# Changes to a nanobody against a RelE/ParE family toxin

The target was a bacterial type II toxin-antitoxin system RelE/ParE family toxin.

Target sequence: MFYKVLYKKEAKKFIKKNKIYGIKFMKAFDEISKDKNKIFEYDIKKYIHKDYYDIFRMRIGDYRAIFRIIDTEIVILVFDIDSRGEIYKK

Starting nanobody, numbered sequentially along the chain: EVQLVESGGGLVQPGGSLRLSCAASRFNFWLLNMYWVRQAPGKGLEWVSEISHNGMTTKYPDSVKGRFTISRDNAKNTLYLQMNSLRPEDTAVYYCAARFALLKPPPGSLDFDYRGQGTLVTVSS

All structures, and all judgements of whether a change helped or harmed binding, were computed rather than measured.

## Candidate 1: F100I

With F100I in CDR3, binding was predicted to be poorer than for the starting nanobody, which remained the parent sequence. F100 had rested against target K46 and F56, and the variant could not be placed reliably on the target. A flat ring can lie along both a lysine chain and another ring, which the smaller, branched isoleucine probably did less well.

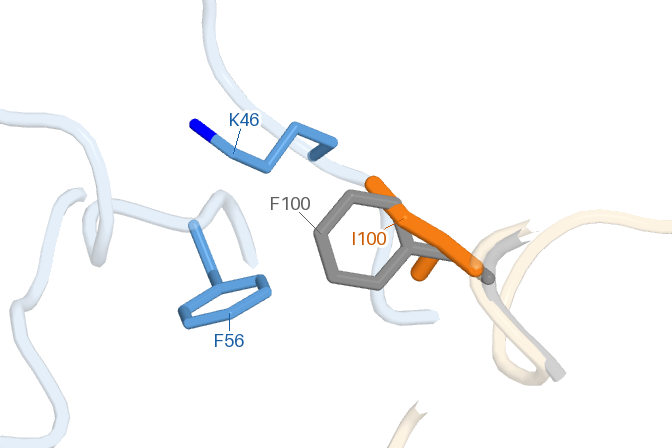
F100I laid onto the parent's pose near target K46 and F56, with the old side chain gray, the new one orange and target residues blue. Only one of the repeated predictions is pictured each time, with dashes for its possible hydrogen bonds; the text follows the consensus of the predictions, so the two can differ.

## Candidate 2: N28S and L31F

The predicted affinity of this CDR1 variant, N28S with L31F, came out behind the parent's. N28 had hydrogen-bonded to target D71 and the I69 backbone, while L31 had nestled against target I39, F40 and F56. No dependable binding arrangement emerged. Phenylalanine may have crowded that hydrophobic patch, but the two changes could not be separated.

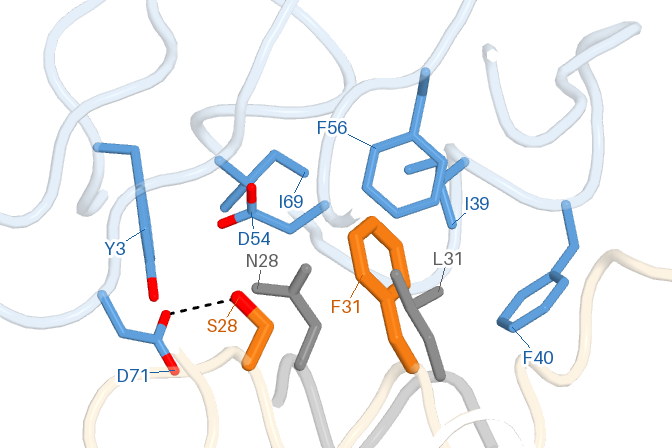
L31F and N28S near target I39, F40, F56, I69 and D71.

## Candidate 3: W30F, F100L and L103G

Between the parent sequence and the variant carrying W30F, F100L and L103G, the better predicted binder was the parent. W30, in CDR1, had touched target K36 and I69 and hydrogen-bonded to D71, whereas the binder's L103, in CDR3, had no regular partner. The variant's placement was uncertain. Shrinking two aromatic contact residues at once was a plausible cause.

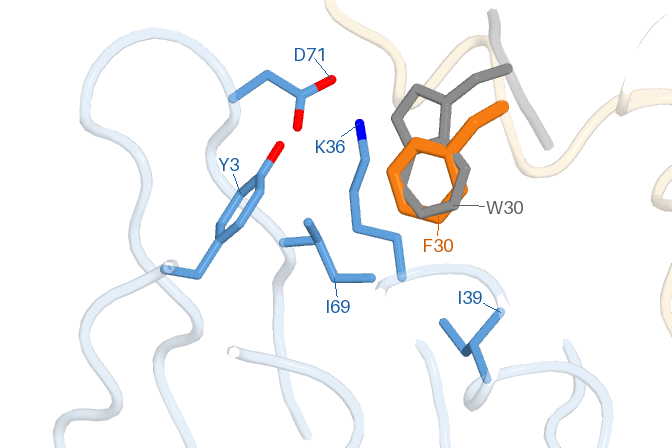
W30F near target K36, I39, I69 and D71.

## Candidate 4: L32Y

When L32Y was introduced in CDR1, the computed verdict was a large improvement, and this variant became the parent sequence. Leucine had made no lasting contact. Tyrosine hydrogen-bonded to target K46 and D54 and leaned against D54. Its longer reach and its hydroxyl, which can both donate and accept a hydrogen bond, probably suited this charged pair.

CDR3 adjusted too. Binder F100 gained contacts with target I44 and K45, and binder D113 formed a salt bridge with target K46. Meanwhile, binder A101 lost touch with target F40, and binder L102 with target I39 and F56.

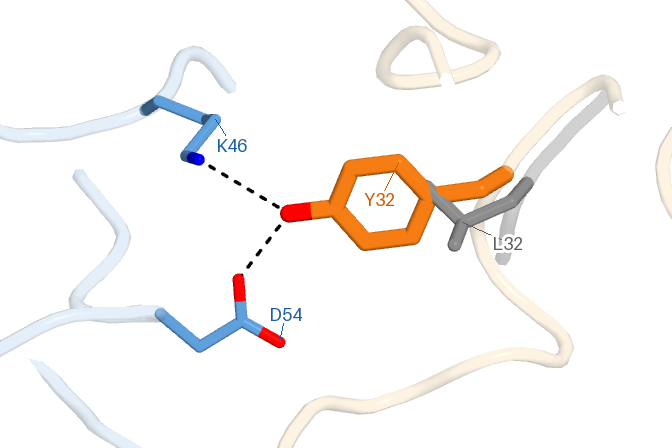
L32Y beside target K46 and D54.

## Candidate 5: N28K and Y114E

With N28K and Y114E, binding was expected to be much poorer than the parent's. N28 had hydrogen-bonded to target D54, I69 and D71, and the binder's Y114, in CDR3, to target K46 and D54. Modelling gave no trustworthy complex. Lysine may have been too long for asparagine's site, and glutamate may have been repelled by target D54.

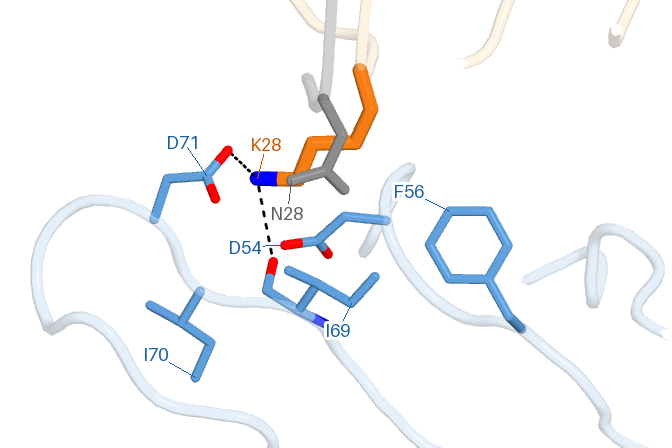
N28K near target D54, F56, I69 and D71.

## Candidate 6: N28S and L103T

The modelled affinity of the N28S and L103T variant came out ahead, making it the new parent sequence. Serine kept only the hydrogen bond to target D71, and binder position 103 still had no steady partner. Target K46 lost its hydrogen bond to binder Y32 and its salt bridge to binder D113, but packed against both and against binder Y114. The binder's W30 lost contact with target I69. These exchanges did not clearly explain the gain, and neither change could be credited alone.

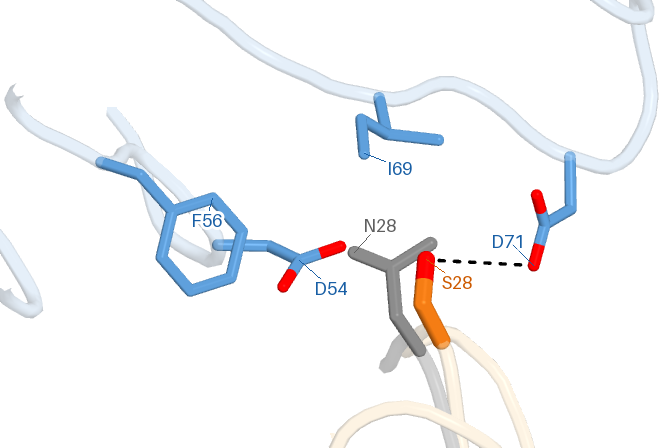
N28S near target D54, F56, I69 and D71.

## Candidate 7: S28L and R99I

Of the parent and the S28L and R99I variant, the parent was predicted to bind better. Leucine traded serine's hydrogen bond for packing against target F56, I69 and D71, and binder Y32 lost its bond to target D54. Position 99, in CDR3, made no consistent contact either way. Covering a carboxylate with a nonpolar side chain may have cost more than the packing returned.

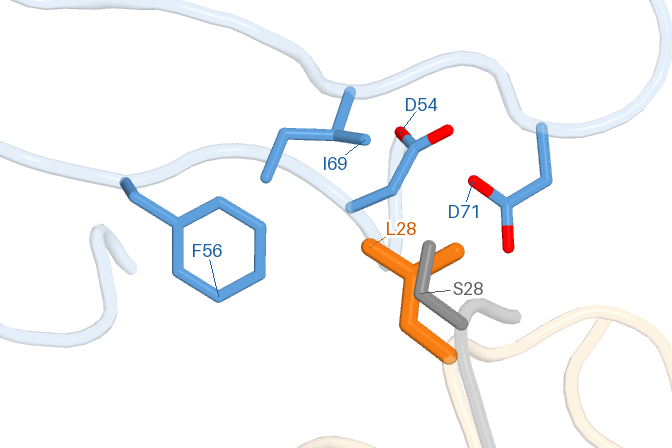
S28L near target D54, F56, I69 and D71.

## Candidate 8: S28P and W30F

For S28P with W30F, the predicted verdict was severe impairment. Proline lay against target F56 and I69 without bonding to D71. The binder's W30 had covered target K36, I39 and F40 and also bonded to D71, but phenylalanine reached only K36. Binder Y32 again lost its bond to target D54. The loss of polar anchoring probably mattered.

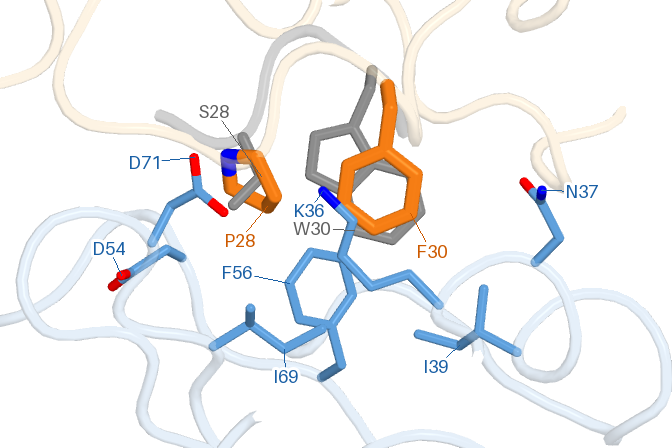
W30F and S28P near target K36, I39, F56, I69 and D71.

## Candidate 9: L102F, K104P and P105A

With L102F, K104P and P105A in CDR3, binding was predicted to weaken. Phenylalanine extended leucine's contact with target F40 to I39 and I44, while binder positions 104 and 105 stayed unengaged. Binder R26 gained target Y53, but binder S28 lost its bond to target D71, and binder Y32 and D113 stopped packing against target K46. The larger ring or the relocated proline may have shifted the fit.

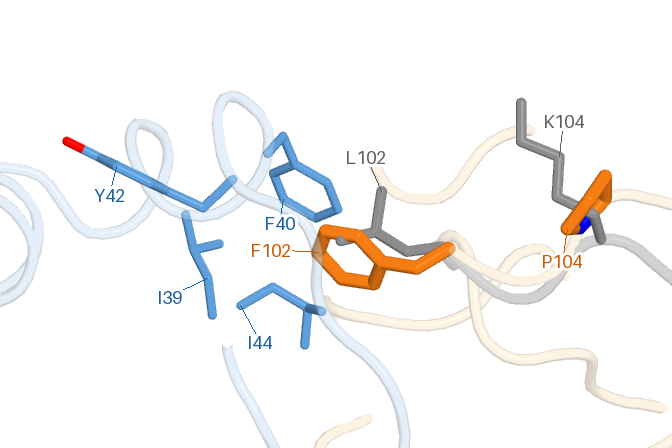
L102F and K104P with target I39, F40, Y42 and I44.

## Candidate 10: S28T, Y32K and Y114H

The computed affinity of the variant with S28T, Y32K and Y114H fell far behind the parent's. Threonine bonded to target D54 instead of D71, lysine formed a salt bridge with D54, and histidine touched target Y53 where tyrosine had held K46. Binder D113 regained its salt bridge to target K46. The new charge pairs apparently could not replace the two tyrosines and serine's bond.

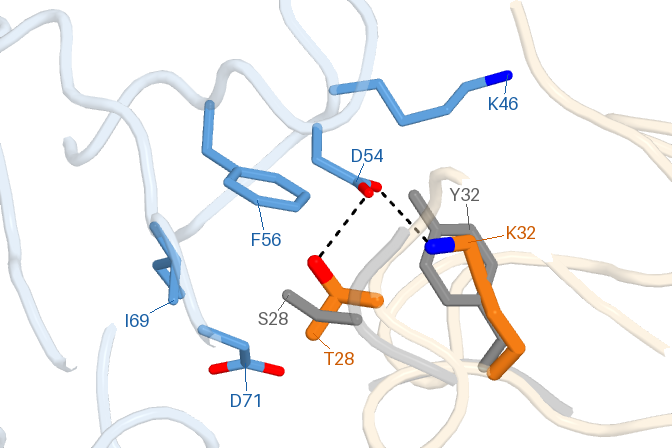
S28T and Y32K near target K46, D54 and D71.

## Candidate 11: W30M, Y32W and H53V

Set against the variant with W30M, Y32W and H53V, the parent was by far the better predicted binder. The changes removed the groups that had bonded to target D71 and D54, along with the CDR2 histidine that had rested on target F40. No convincing placement was found, so the loss could not be traced to any one contact.

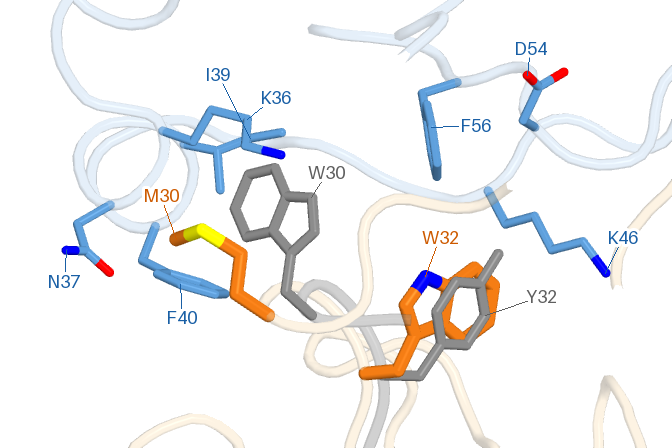
W30M and Y32W near target K36, I39, F40, K46 and D54.

## Candidate 12: W30F and F112L

When W30F and F112L were introduced, the computed verdict was a large impairment. F30 again touched only target K36. Position 112, in CDR3, had no stable target contact before or after, so any contribution from it was probably indirect, perhaps through the loop's shape.

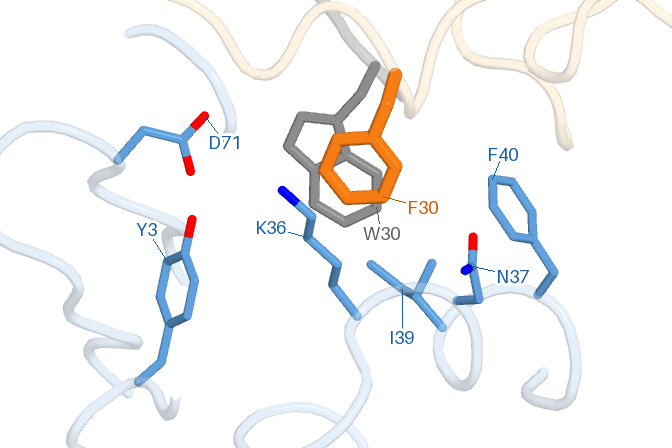
W30F near target K36, I39, F40 and D71.

## Candidate 13: L102H

With L102H alone, binding was expected to be much poorer. L102 had sat against target F40, and the variant found no well-defined position. The more polar histidine probably suited this hydrophobic surface badly, suggesting that even a modest-looking contact could be sensitive.

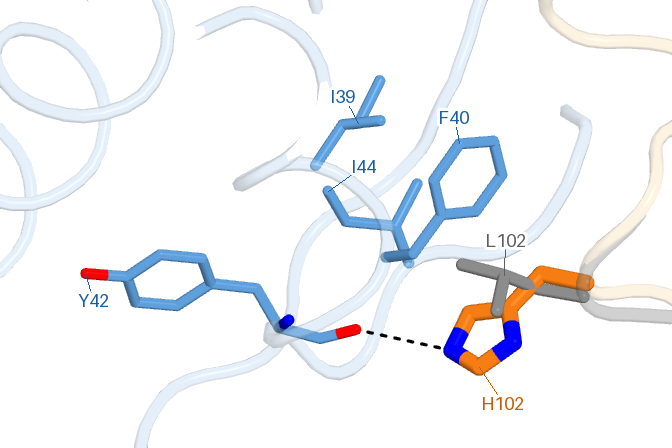
L102H near target I39, F40, Y42 and I44.

## Candidate 14: F27D and F100Y

The predicted affinity of the F27D and F100Y variant trailed the parent's by a wide margin. F27, in CDR1, had only grazed target D54, while binder F100 had lain across target I44, K45, K46 and F56. The new complex was too uncertain to interpret. An acid near target D54, or a hydroxyl buried without a partner, could have been responsible.

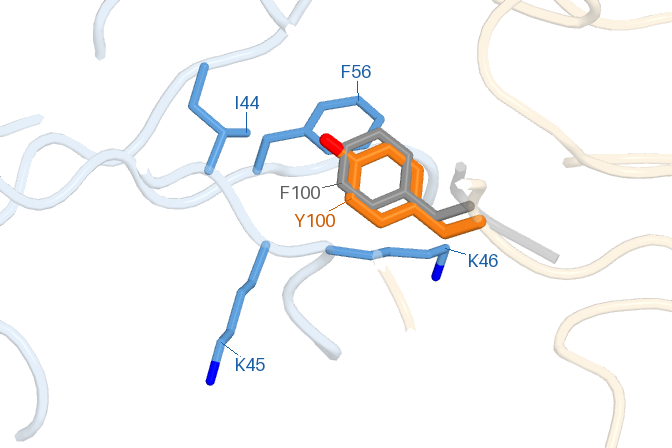
F100Y near target I44, K45, K46 and F56.

## Candidate 15: W30F and Y32F

Of the parent and the W30F and Y32F variant, the parent was modelled as much the stronger binder. F30 kept contact with target K36 and F32 with target K46, but the hydrogen bonds from these positions to target D71 and D54 disappeared. Packing also thinned at binder positions 30 and 114. Aromatic rings without their polar groups seemed insufficient here.

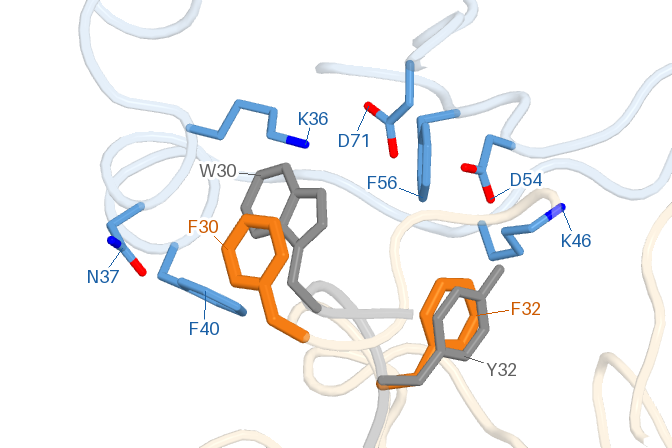
W30F and Y32F near target K36, F40, K46, D54 and D71.

## Candidate 16: S28K and F100Y

For S28K with F100Y, the predicted verdict was a steep loss of binding. The changes replaced the serine bonded to target D71 and added a hydroxyl to the ring lying on target I44 and F56. No reliable complex emerged. Both lysine at 28 and tyrosine at 100 had appeared in earlier unfavorable combinations, though neither had been tested alone.

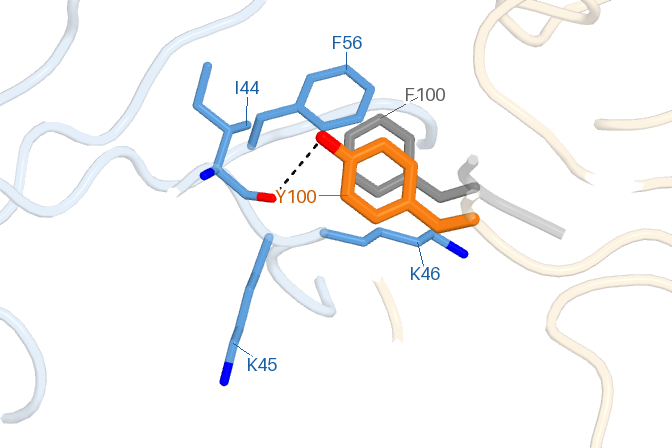
F100Y beside target I44, K45, K46 and F56.

## Candidate 17: W30F

With W30F by itself, binding was predicted to be poorer. Phenylalanine retained target K36 but lost I39, F40 and the bond to D71, and a new contact between binder F27 and target Y53 did not compensate. Tryptophan's broad ring and NH donor probably both helped. The larger losses when S28P, F112L or Y32F accompanied this change suggested that each had added its own cost.

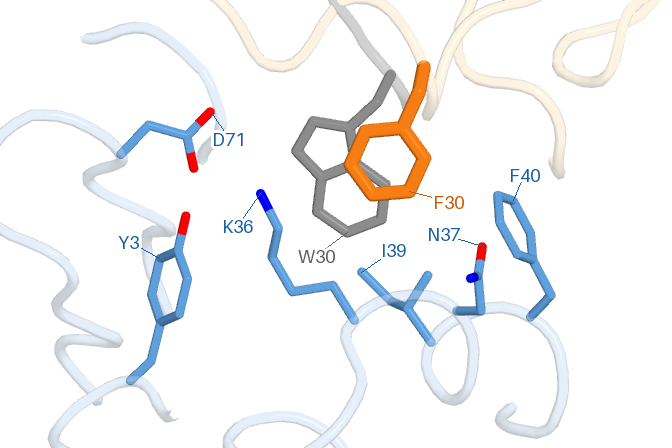
W30F beside target K36, I39, F40 and D71.

## Candidate 18: R26S, S28N and P105V

The predicted affinity of the variant with R26S, S28N and P105V came out ahead of the parent's, and all three changes were kept. Asparagine maintained the bond to target D71 and restored backbone-mediated bonds with D54 and I69. Binder positions 26, in CDR1, and 105, in CDR3, had no persistent contacts before or after.

Elsewhere, binder F27 settled against target D54, binder W30 regained target I69, and binder Y32 bonded again to target K46, although binder Y114 stopped packing against that lysine. The richer hydrogen bonding may have helped, but the reverse change had also been part of a predicted gain, so asparagine could not take sole credit.

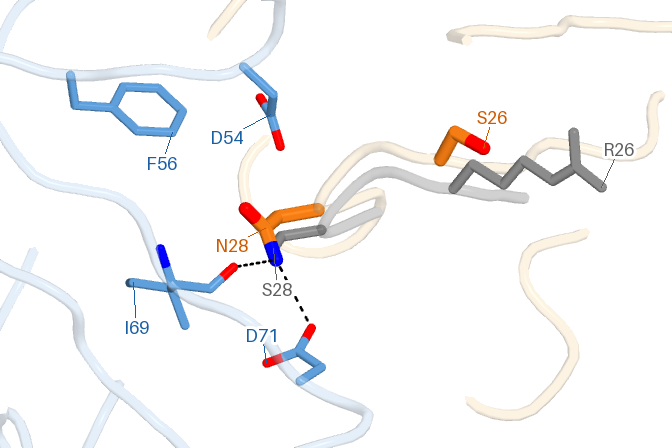
S28N and R26S with target D54, F56, I69 and D71.

## The resulting design

Candidate 18 was the best overall, differing from the start by R26S, L32Y, L103T and P105V. It was predicted to bind far better than the start, and its interface was modelled with confidence.

Final sequence: EVQLVESGGGLVQPGGSLRLSCAASSFNFWLYNMYWVRQAPGKGLEWVSEISHNGMTTKYPDSVKGRFTISRDNAKNTLYLQMNSLRPEDTAVYYCAARFALTKVPPGSLDFDYRGQGTLVTVSS

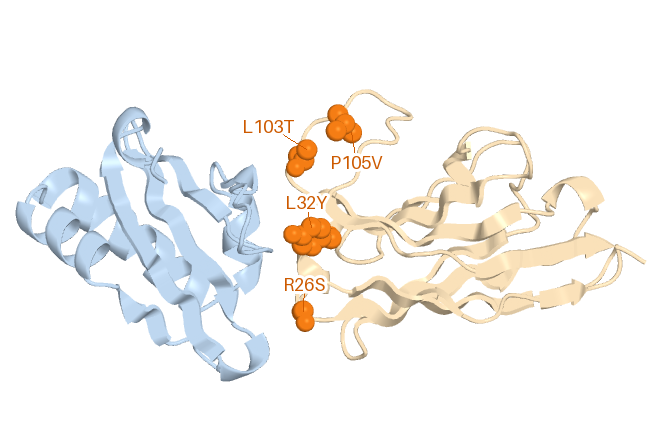
The final complex, with the target pale blue, the binder pale orange and side chains that differ from the start as orange spheres.

## What this target wanted from a binder

The predictions favored hydrogen-bonding aromatics in CDR1. Tyrosine at 32, reaching target K46 and D54, gave the clearest gain. Tryptophan at 30 covered target K36, I39, F40 and I69 while bonding to D71. At binder position 28, the favored designs carried a small polar residue, asparagine or serine, that also bonded to target D71.

Against the target's hydrophobic I39, F40, I44 and F56, the predictions favored keeping phenylalanine at 100 and leucine at 102. The best design also retained binder L31 and H53 on that surface, and binder D113 and Y114 beside target K46, though none of these was tested alone.

The clearest changes to avoid were W30F, F100I and L102H, each predicted to weaken binding by itself. Evidence from combinations also argued, less firmly, against long or nonpolar residues at 28, tyrosine at 100, and replacing the tyrosine at 32. Extra packing or new salt bridges did not reliably improve predicted binding when the hydrogen bonds to target D54 and D71 were disturbed.